# Side-chain swaps in a nanobody against an ArsR-type domain

A helix-borne glutamate on the target, an HTH arsR-type domain-containing protein from bacteria, sits ringed by serines and tyrosines from the nanobody's CDR2. Beside it, target strands meet the binder's framework and CDR3. All structures and outcomes here are computational predictions, and no binding has been measured.

Target sequence: MIKSTAQQFPLSESQIALIARALADSRRFRILIQIGDSEQALPCAEVLKVHPVSAATVSHHTKELERAGLIATLREGKYASFMIQREVLHAYARQLMQI

Starting nanobody: AVQLQASGGGFVQPGGSLRLSCAASGFTFSNYLMGWFRQAPGKEREFVSAISYSGRYTYYADSVKGRFTISRDNSKNTVYLQMNSLRAEDTATYYCAAYKPGSSEPSSFQYWGQGTQVTVSS

Backbone model:
Amino acid sequence: MIKSTAQQFPLSESQIALIARALADSRRFRILIQIGDSEQALPCAEVLKVHPVSAATVSHHTKELERAGLIATLREGKYASFMIQREVLHAYARQLMQI
Amino acid sequence: AVQLQASGGGFVQPGGSLRLSCAASGFTFSNYLMGWFRQAPGKEREFVSAISYSGRYTYYADSVKGRFTISRDNSKNTVYLQMNSLRAEDTATYYCAAYKPGSSEPSSFQYWGQGTQVTVSS
């Protein structure tokens, strides 16, 4: 039986720390939720429409999410779009459950 | 060394179908989000489709939704693109790419294949 598990690429201590820091900011967490609710790669412009913050602030938050591995960034010319990496979130949650 | 080897391109009439394959080696394939991109002569490379490392989550450009299907087989280290209802505007070189897992620095699609040519012409 092939079953997707969070242990296909165990998260390192440094990546766990990056994820924890990324999830601690409430604005960044809400941005992550918006990205996860999208069935498609979510354009940066859509993030700016929902959150009352500057483009620079969105860029900072999405860079932190990307550093943690929680999102992938698609660049097409000058435009950026974001895809949530749910398997990374699931791996993080599973490792927390093992404490 | 990392290798991504795309194949399955060719000449096809409009309305036809092709299936592209991309065989991967030199990295742990099952830990990477995989994507397909395309580039026509004189145009910017554009996103076509992506698939999560487990295969459960898929993404498509609006121009290919409903016509193209991405899939992967982690036991064969291979990602596929089934292209149906092909149109002249789908003519391009198609590239597979792997998204490097995050750690301490932001990353993007970092590993790229050499591509396979798809030509759709009546």

Numbering is sequential along each chain, not by an antibody scheme, and residues belong to the binder unless assigned to the target. Each step is compared with the parent, the best design so far.

## CDR1, CDR2 and the edges of CDR3

Step 1 is Asn31Asp+Tyr59His. Asn31 in CDR1 grazes target Gln8 and Phe9, while Tyr59 in CDR2 rests on target Gln40 and Met83 and hydrogen-bonds to the target's Ile84 backbone. Under these swaps, predicted binding is worse. The variant cannot be placed reliably. A shorter, more polar histidine may cover the methionine poorly, although the added charge could also contribute.

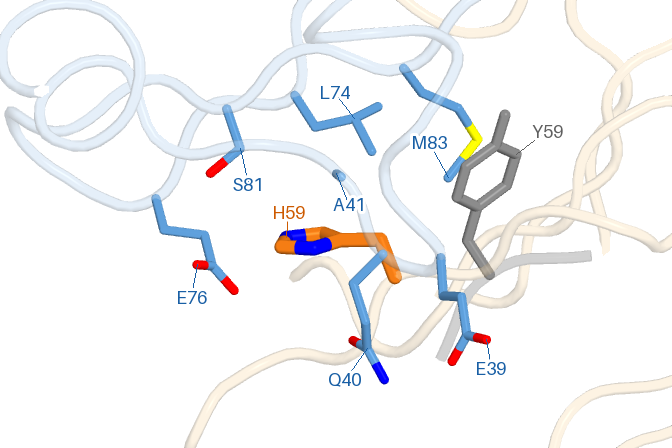
Tyr59His near target Gln40 and Met83, with the old side chain gray, the new one orange and target residues blue. Dashes in these pictures mark polar contacts in a single prediction; the text follows the consensus of the predictions, so the two can differ.

Step 2 is Ser54Gln+Glu105Asp. Ser54 hydrogen-bonds to target Glu87 through both hydroxyl and backbone, whereas Glu105 in CDR3 has no consistent partner. Set against the parent, the variant's computed binding is judged worse. Its placement is uncertain, but glutamine is plausibly too long to reproduce serine's close hold on the carboxylate. The two effects are not separated.

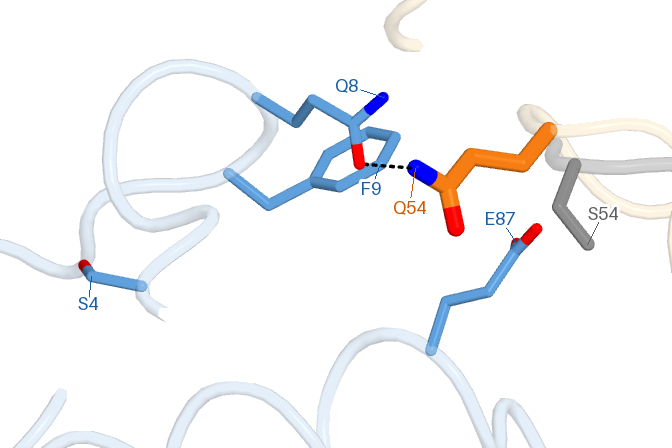
Ser54Gln beside target Phe9 and Glu87.

Step 3 is Tyr57Lys+Tyr99Ser. Tyr57 lies against target Arg86 and Glu87. Tyr99 in CDR3 covers target Ala72 and hydrogen-bonds to target Glu66 and the target's Thr73 backbone. The prediction marks this variant as affinity-lowering. No dependable pose emerges, and losing either ring could cost packing surface.

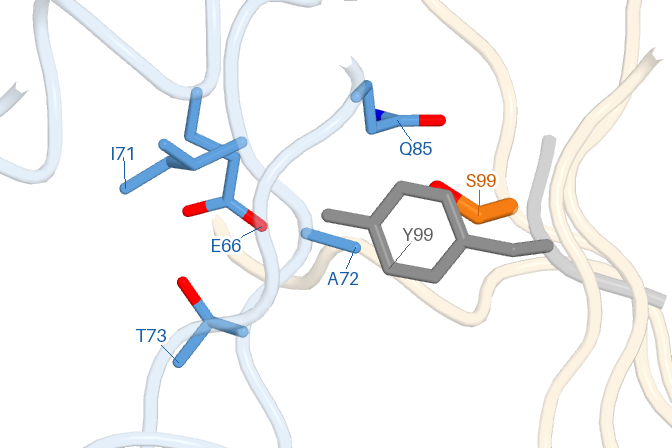
Tyr99Ser with target Glu66, Ala72 and Thr73.

Step 4, Leu33Phe, alters a CDR1 residue in light contact with target Ala72 and Gln85. Placed in the parent, it seems unfavorable to modelled binding. The new contacts are unresolved, but a rigid, larger ring may not fit the space that leucine occupies.

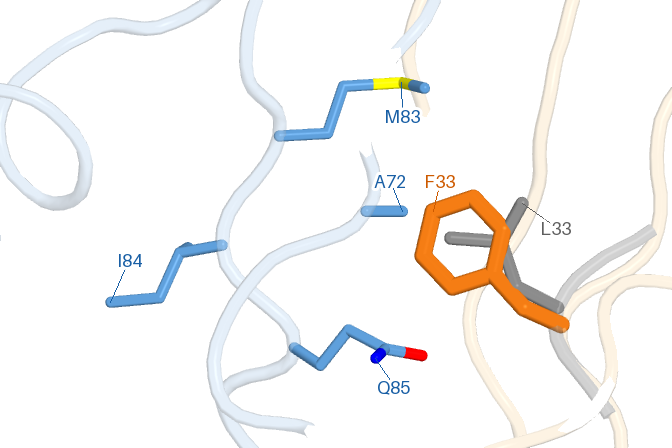
Leu33Phe facing target Ala72, Met83 and Gln85.

Step 5, Tyr57Phe, removes the hydroxyl from the ring lying on target Arg86 and Glu87. The point to note is that it leaves the predicted interaction about the same. Phenylalanine keeps those partners, suggesting that the ring does the work and the hydroxyl is dispensable. The parent retains tyrosine.

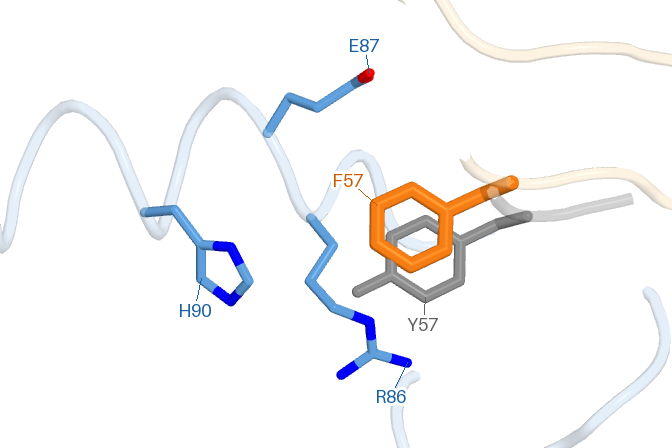
Tyr57Phe against target Arg86, Glu87 and His90.

Step 6, Tyr99Asp, replaces only the tyrosine that spans target Glu66, Ala72 and Thr73. Under this swap, binding is expected to be far worse. No trustworthy pose remains. Aspartate probably lacks the reach to bridge helix and strand, and it would bring negative charge toward target Glu66.

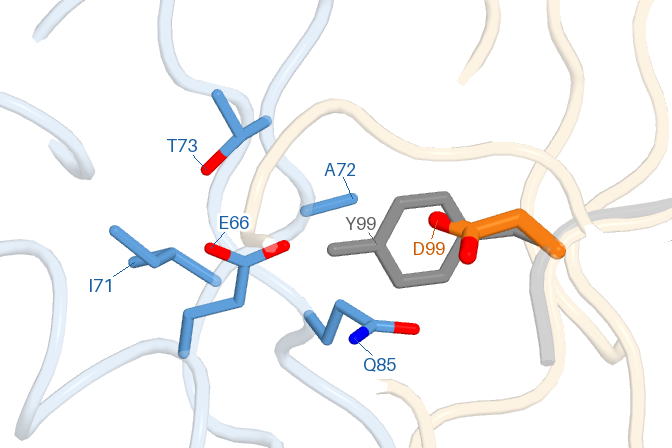
Tyr99Asp laid onto the parent's pose, near target Glu66, Ala72 and Thr73.

Step 7, Tyr99Thr+Ser103Ile, changes the same tyrosine along with a CDR3 serine that brushes target Arg67. Compared with the parent, its modelled binding is judged far worse. The complex is poorly defined. Threonine's short reach is a plausible cause, though the isoleucine may share responsibility.

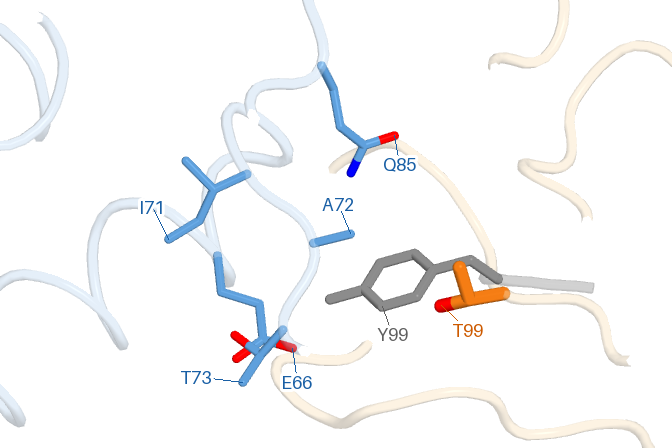
Tyr99Thr among target Glu66, Ile71, Ala72 and Thr73.

Step 8, Ser52Tyr, replaces a CDR2 serine that hydrogen-bonds to target Glu87. The variant is predicted to be strongly affinity-lowering. It has no reliable placement, and the likely reason is that tyrosine crowds the site while carrying its hydroxyl too far out. The starting design is still the parent.

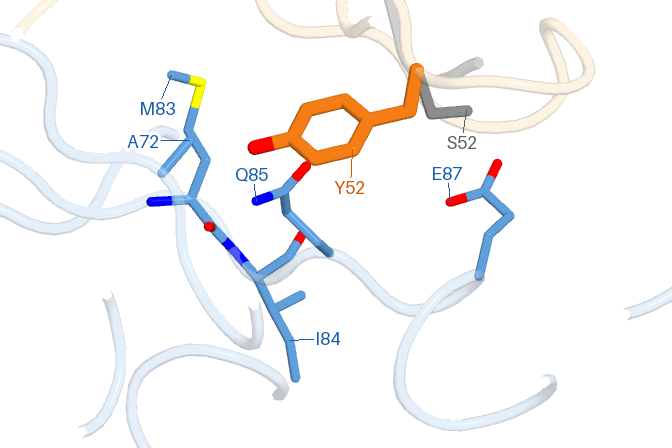
Ser52Tyr laid onto the parent's pose, near target Gln85 and Glu87.

## The CDR3 loop and the surface around target Phe9

Step 9 is Tyr53Leu+Ser103Glu. Tyr53 in CDR2 leans on target Phe9 and Glu87 and hydrogen-bonds to the latter's backbone, while Ser103 only skims target Arg67. In the parent, this pair appears highly favorable to predicted binding, and it is carried forward.

Leu53 keeps the packing without the hydrogen bond. Glu103 hydrogen-bonds to target Ser14, lies against target Leu18 and makes a main-chain hydrogen bond with the backbone of target Arg67. Closer engagement of CDR3 may explain the gain, but neither swap is tested alone.

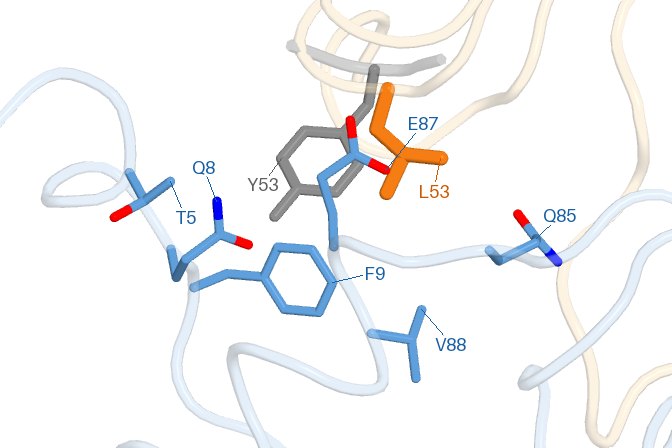
Tyr53Leu beside target Phe9, Glu87 and Val88.

Step 10, Ser104Gly, changes the adjacent CDR3 residue, which has no lasting target contact. What matters here is that it strengthens the computed interaction, so it joins the parent. Gly104 forms its own backbone hydrogen bond to the main chain of target Arg67, perhaps because glycine permits a turn that serine resists. In this parent, Glu103 keeps its backbone bond but no longer shows steady contact with target Ser14 or Leu18.

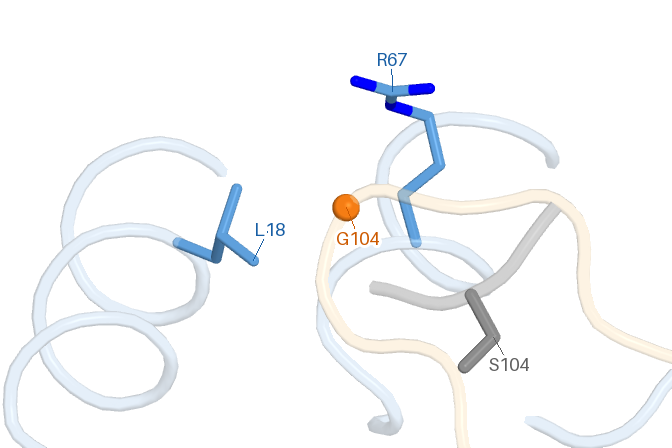
Ser104Gly near target Leu18 and Arg67, with the old binder laid onto the new pose.

Step 11 is Tyr99Pro+Glu103Gly. Tyr99 now rests on target Ala72 and Thr73 and bonds to the latter's backbone, while Glu103 pairs with the main chain of target Arg67. Under these swaps, modelled binding is far worse. Pro99 finds no stable partner, Gly103 merely grazes target Glu66 and Arg67, and Gly104 loses its backbone bond. Ser108 gains packing and a hydrogen bond at target Thr73, apparently too little to compensate for a loosened loop.

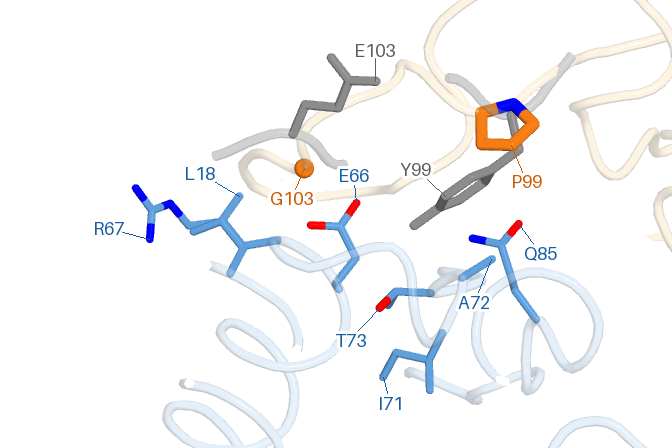
Tyr99Pro+Glu103Gly with target Glu66, Arg67, Ala72 and Thr73.

Step 12 is Asn31Trp+Gly102Leu. Asn31 lightly touches target Phe9, and Gly102 skirts target Gln15 and the target stretch from Glu66 to Gly69. Assessed against the parent, predicted binding is worse.

Trp31 covers target Phe9 and Pro10 and bonds to the backbone of target Gln8. Leu102 nestles among target Phe9, Leu11, Gln15 and Val88, with a backbone bond to that glutamine, and Tyr99 regains its bond to target Glu66. However, Glu103 and Gly104 both release target Arg67, suggesting that this backbone pairing is worth more than the added packing.

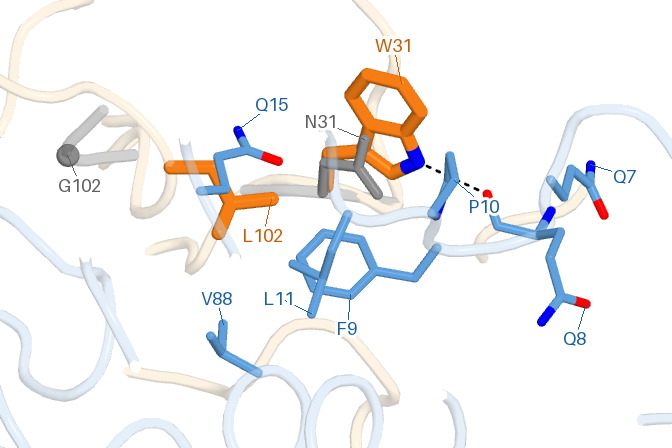
Asn31Trp+Gly102Leu among target Phe9, Pro10, Leu11 and Gln15.

## CDR2 and CDR3 around the target strands

Step 13 is Ser52Asn+Phe109Val. Ser52 donates a hydrogen bond to target Glu87, and Phe109 in CDR3 just reaches target Leu74. The computation classes this variant as sharply affinity-lowering. Its pose is unresolved. Asparagine, like tyrosine, may be too large for the serine's place, while valine could deprive CDR3 of internal support.

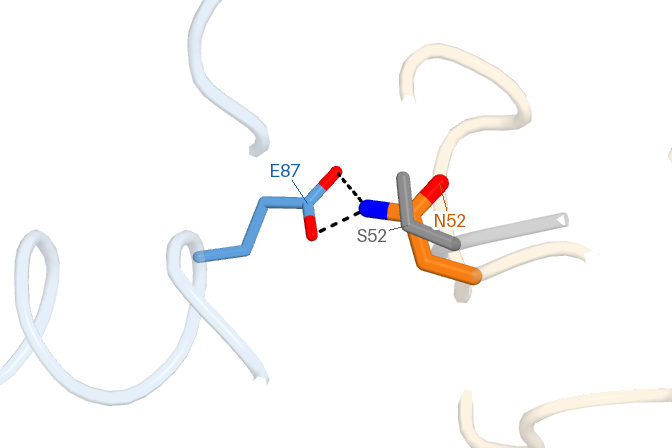
Ser52Asn next to target Glu87.

Step 14, Tyr57Ile+Tyr99Trp, replaces the ring on target Arg86 and Glu87 and the ring on target Ala72 and Thr73. Introduced into the parent, the pair seems unfavorable to computed binding. Ile57 holds only target Arg86. Trp99 keeps the bond to the target's Thr73 backbone and spreads over target Ala72, Leu74 and Met83. Leu33 also reaches that methionine, and the Leu53 backbone bonds to target Glu87. The contacts do not readily explain the decline, though losing the flat ring at position 57 may matter.

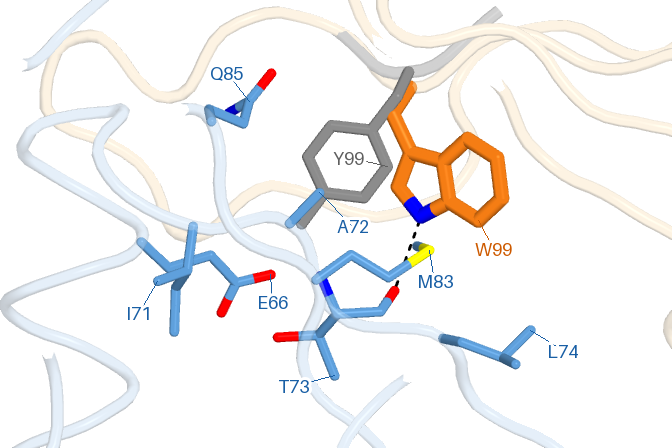
Tyr99Trp over target Ala72, Thr73, Leu74 and Met83.

Step 15 is Gly102Thr+Phe109Tyr. Both original residues make only glancing contact, Gly102 around target Gln15 and Arg67 and Phe109 at target Leu74. The essential result is that the pair greatly weakens the predicted interaction. Thr102 remains marginal and Tyr109 has no steady partner. Pro106 settles on target Glu66, but Tyr99 and Gly104 lose their hydrogen bonds to the target backbone. As with leucine, a side chain at position 102 may distort the loop, although neither case isolates that effect.

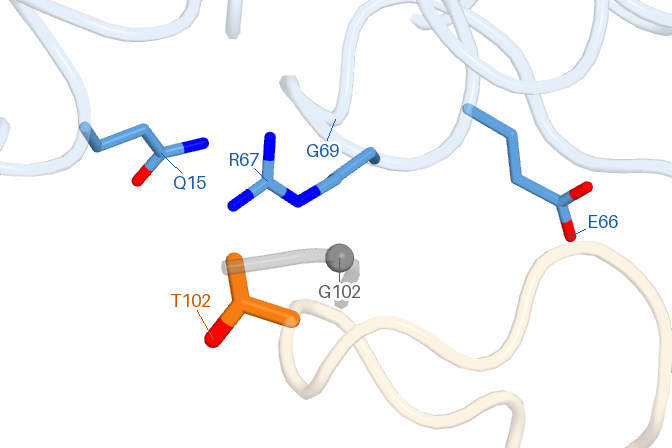
Gly102Thr near target Gln15, Glu66 and Arg67.

Step 16 is Leu53His+Tyr99Gln. Leu53 sits against target Phe9 and Glu87, and Tyr99 against target Ala72 and Thr73. With these swaps, expected binding is far worse. No credible pose is obtained. Both substitutes are more polar and may suit these packing surfaces poorly.

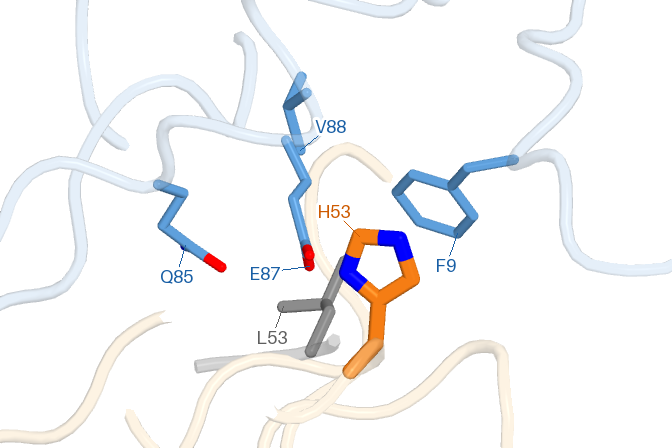
Leu53His beside target Phe9, Glu87 and Val88.

Step 17 is Tyr57Arg+Tyr59Met. Tyr57 covers target Arg86 and Glu87, while Tyr59 covers target Gln40 and Met83. Relative to the parent, modelled binding is judged far worse. The new contacts cannot be assigned. Arginine may be repelled by target Arg86, and flexible chains probably make poor replacements for these flat rings.

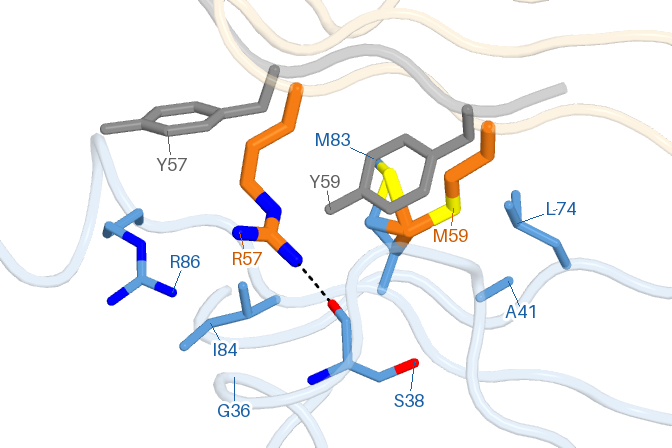
Tyr57Arg+Tyr59Met with target Met83, Ile84 and Arg86.

## The whole interface

The best design is the starting nanobody with Tyr53Leu+Ser103Glu+Ser104Gly. It is predicted to bind far better than the start, and its interface is modelled with moderate confidence.

Final sequence: AVQLQASGGGFVQPGGSLRLSCAASGFTFSNYLMGWFRQAPGKEREFVSAISLSGRYTYYADSVKGRFTISRDNSKNTVYLQMNSLRAEDTATYYCAAYKPGEGEPSSFQYWGQGTQVTVSS

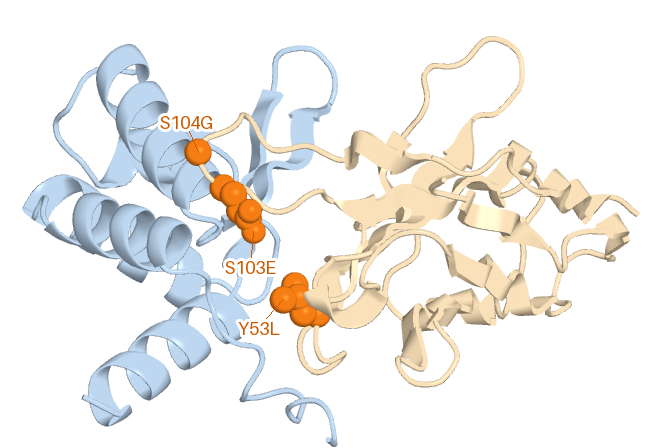
The final complex, with the target pale blue, the binder pale orange and the side chains that differ from the start as orange spheres.

The predictions favor small hydrogen-bond donors at positions 52 and 54 for target Glu87, with leucine at 53 against target Phe9. They favor an aromatic ring at 57, where tyrosine and phenylalanine serve about equally, tyrosine at 59 over target Met83, and tyrosine at 99 along target Ala72 and Thr73. Framework Phe37 and Phe47, which are never varied, cover target Leu74.

In CDR3, the preferred arrangement is Gly102, Glu103 and Gly104, with the latter two offering their backbones to target Arg67. The predictions argue against added bulk at 33 or 52 and aspartate at 99. Less directly, through paired swaps, they also disfavor other replacements of Tyr99, nonaromatic residues at 57, and side chains at 102, even one that adds hydrophobic packing.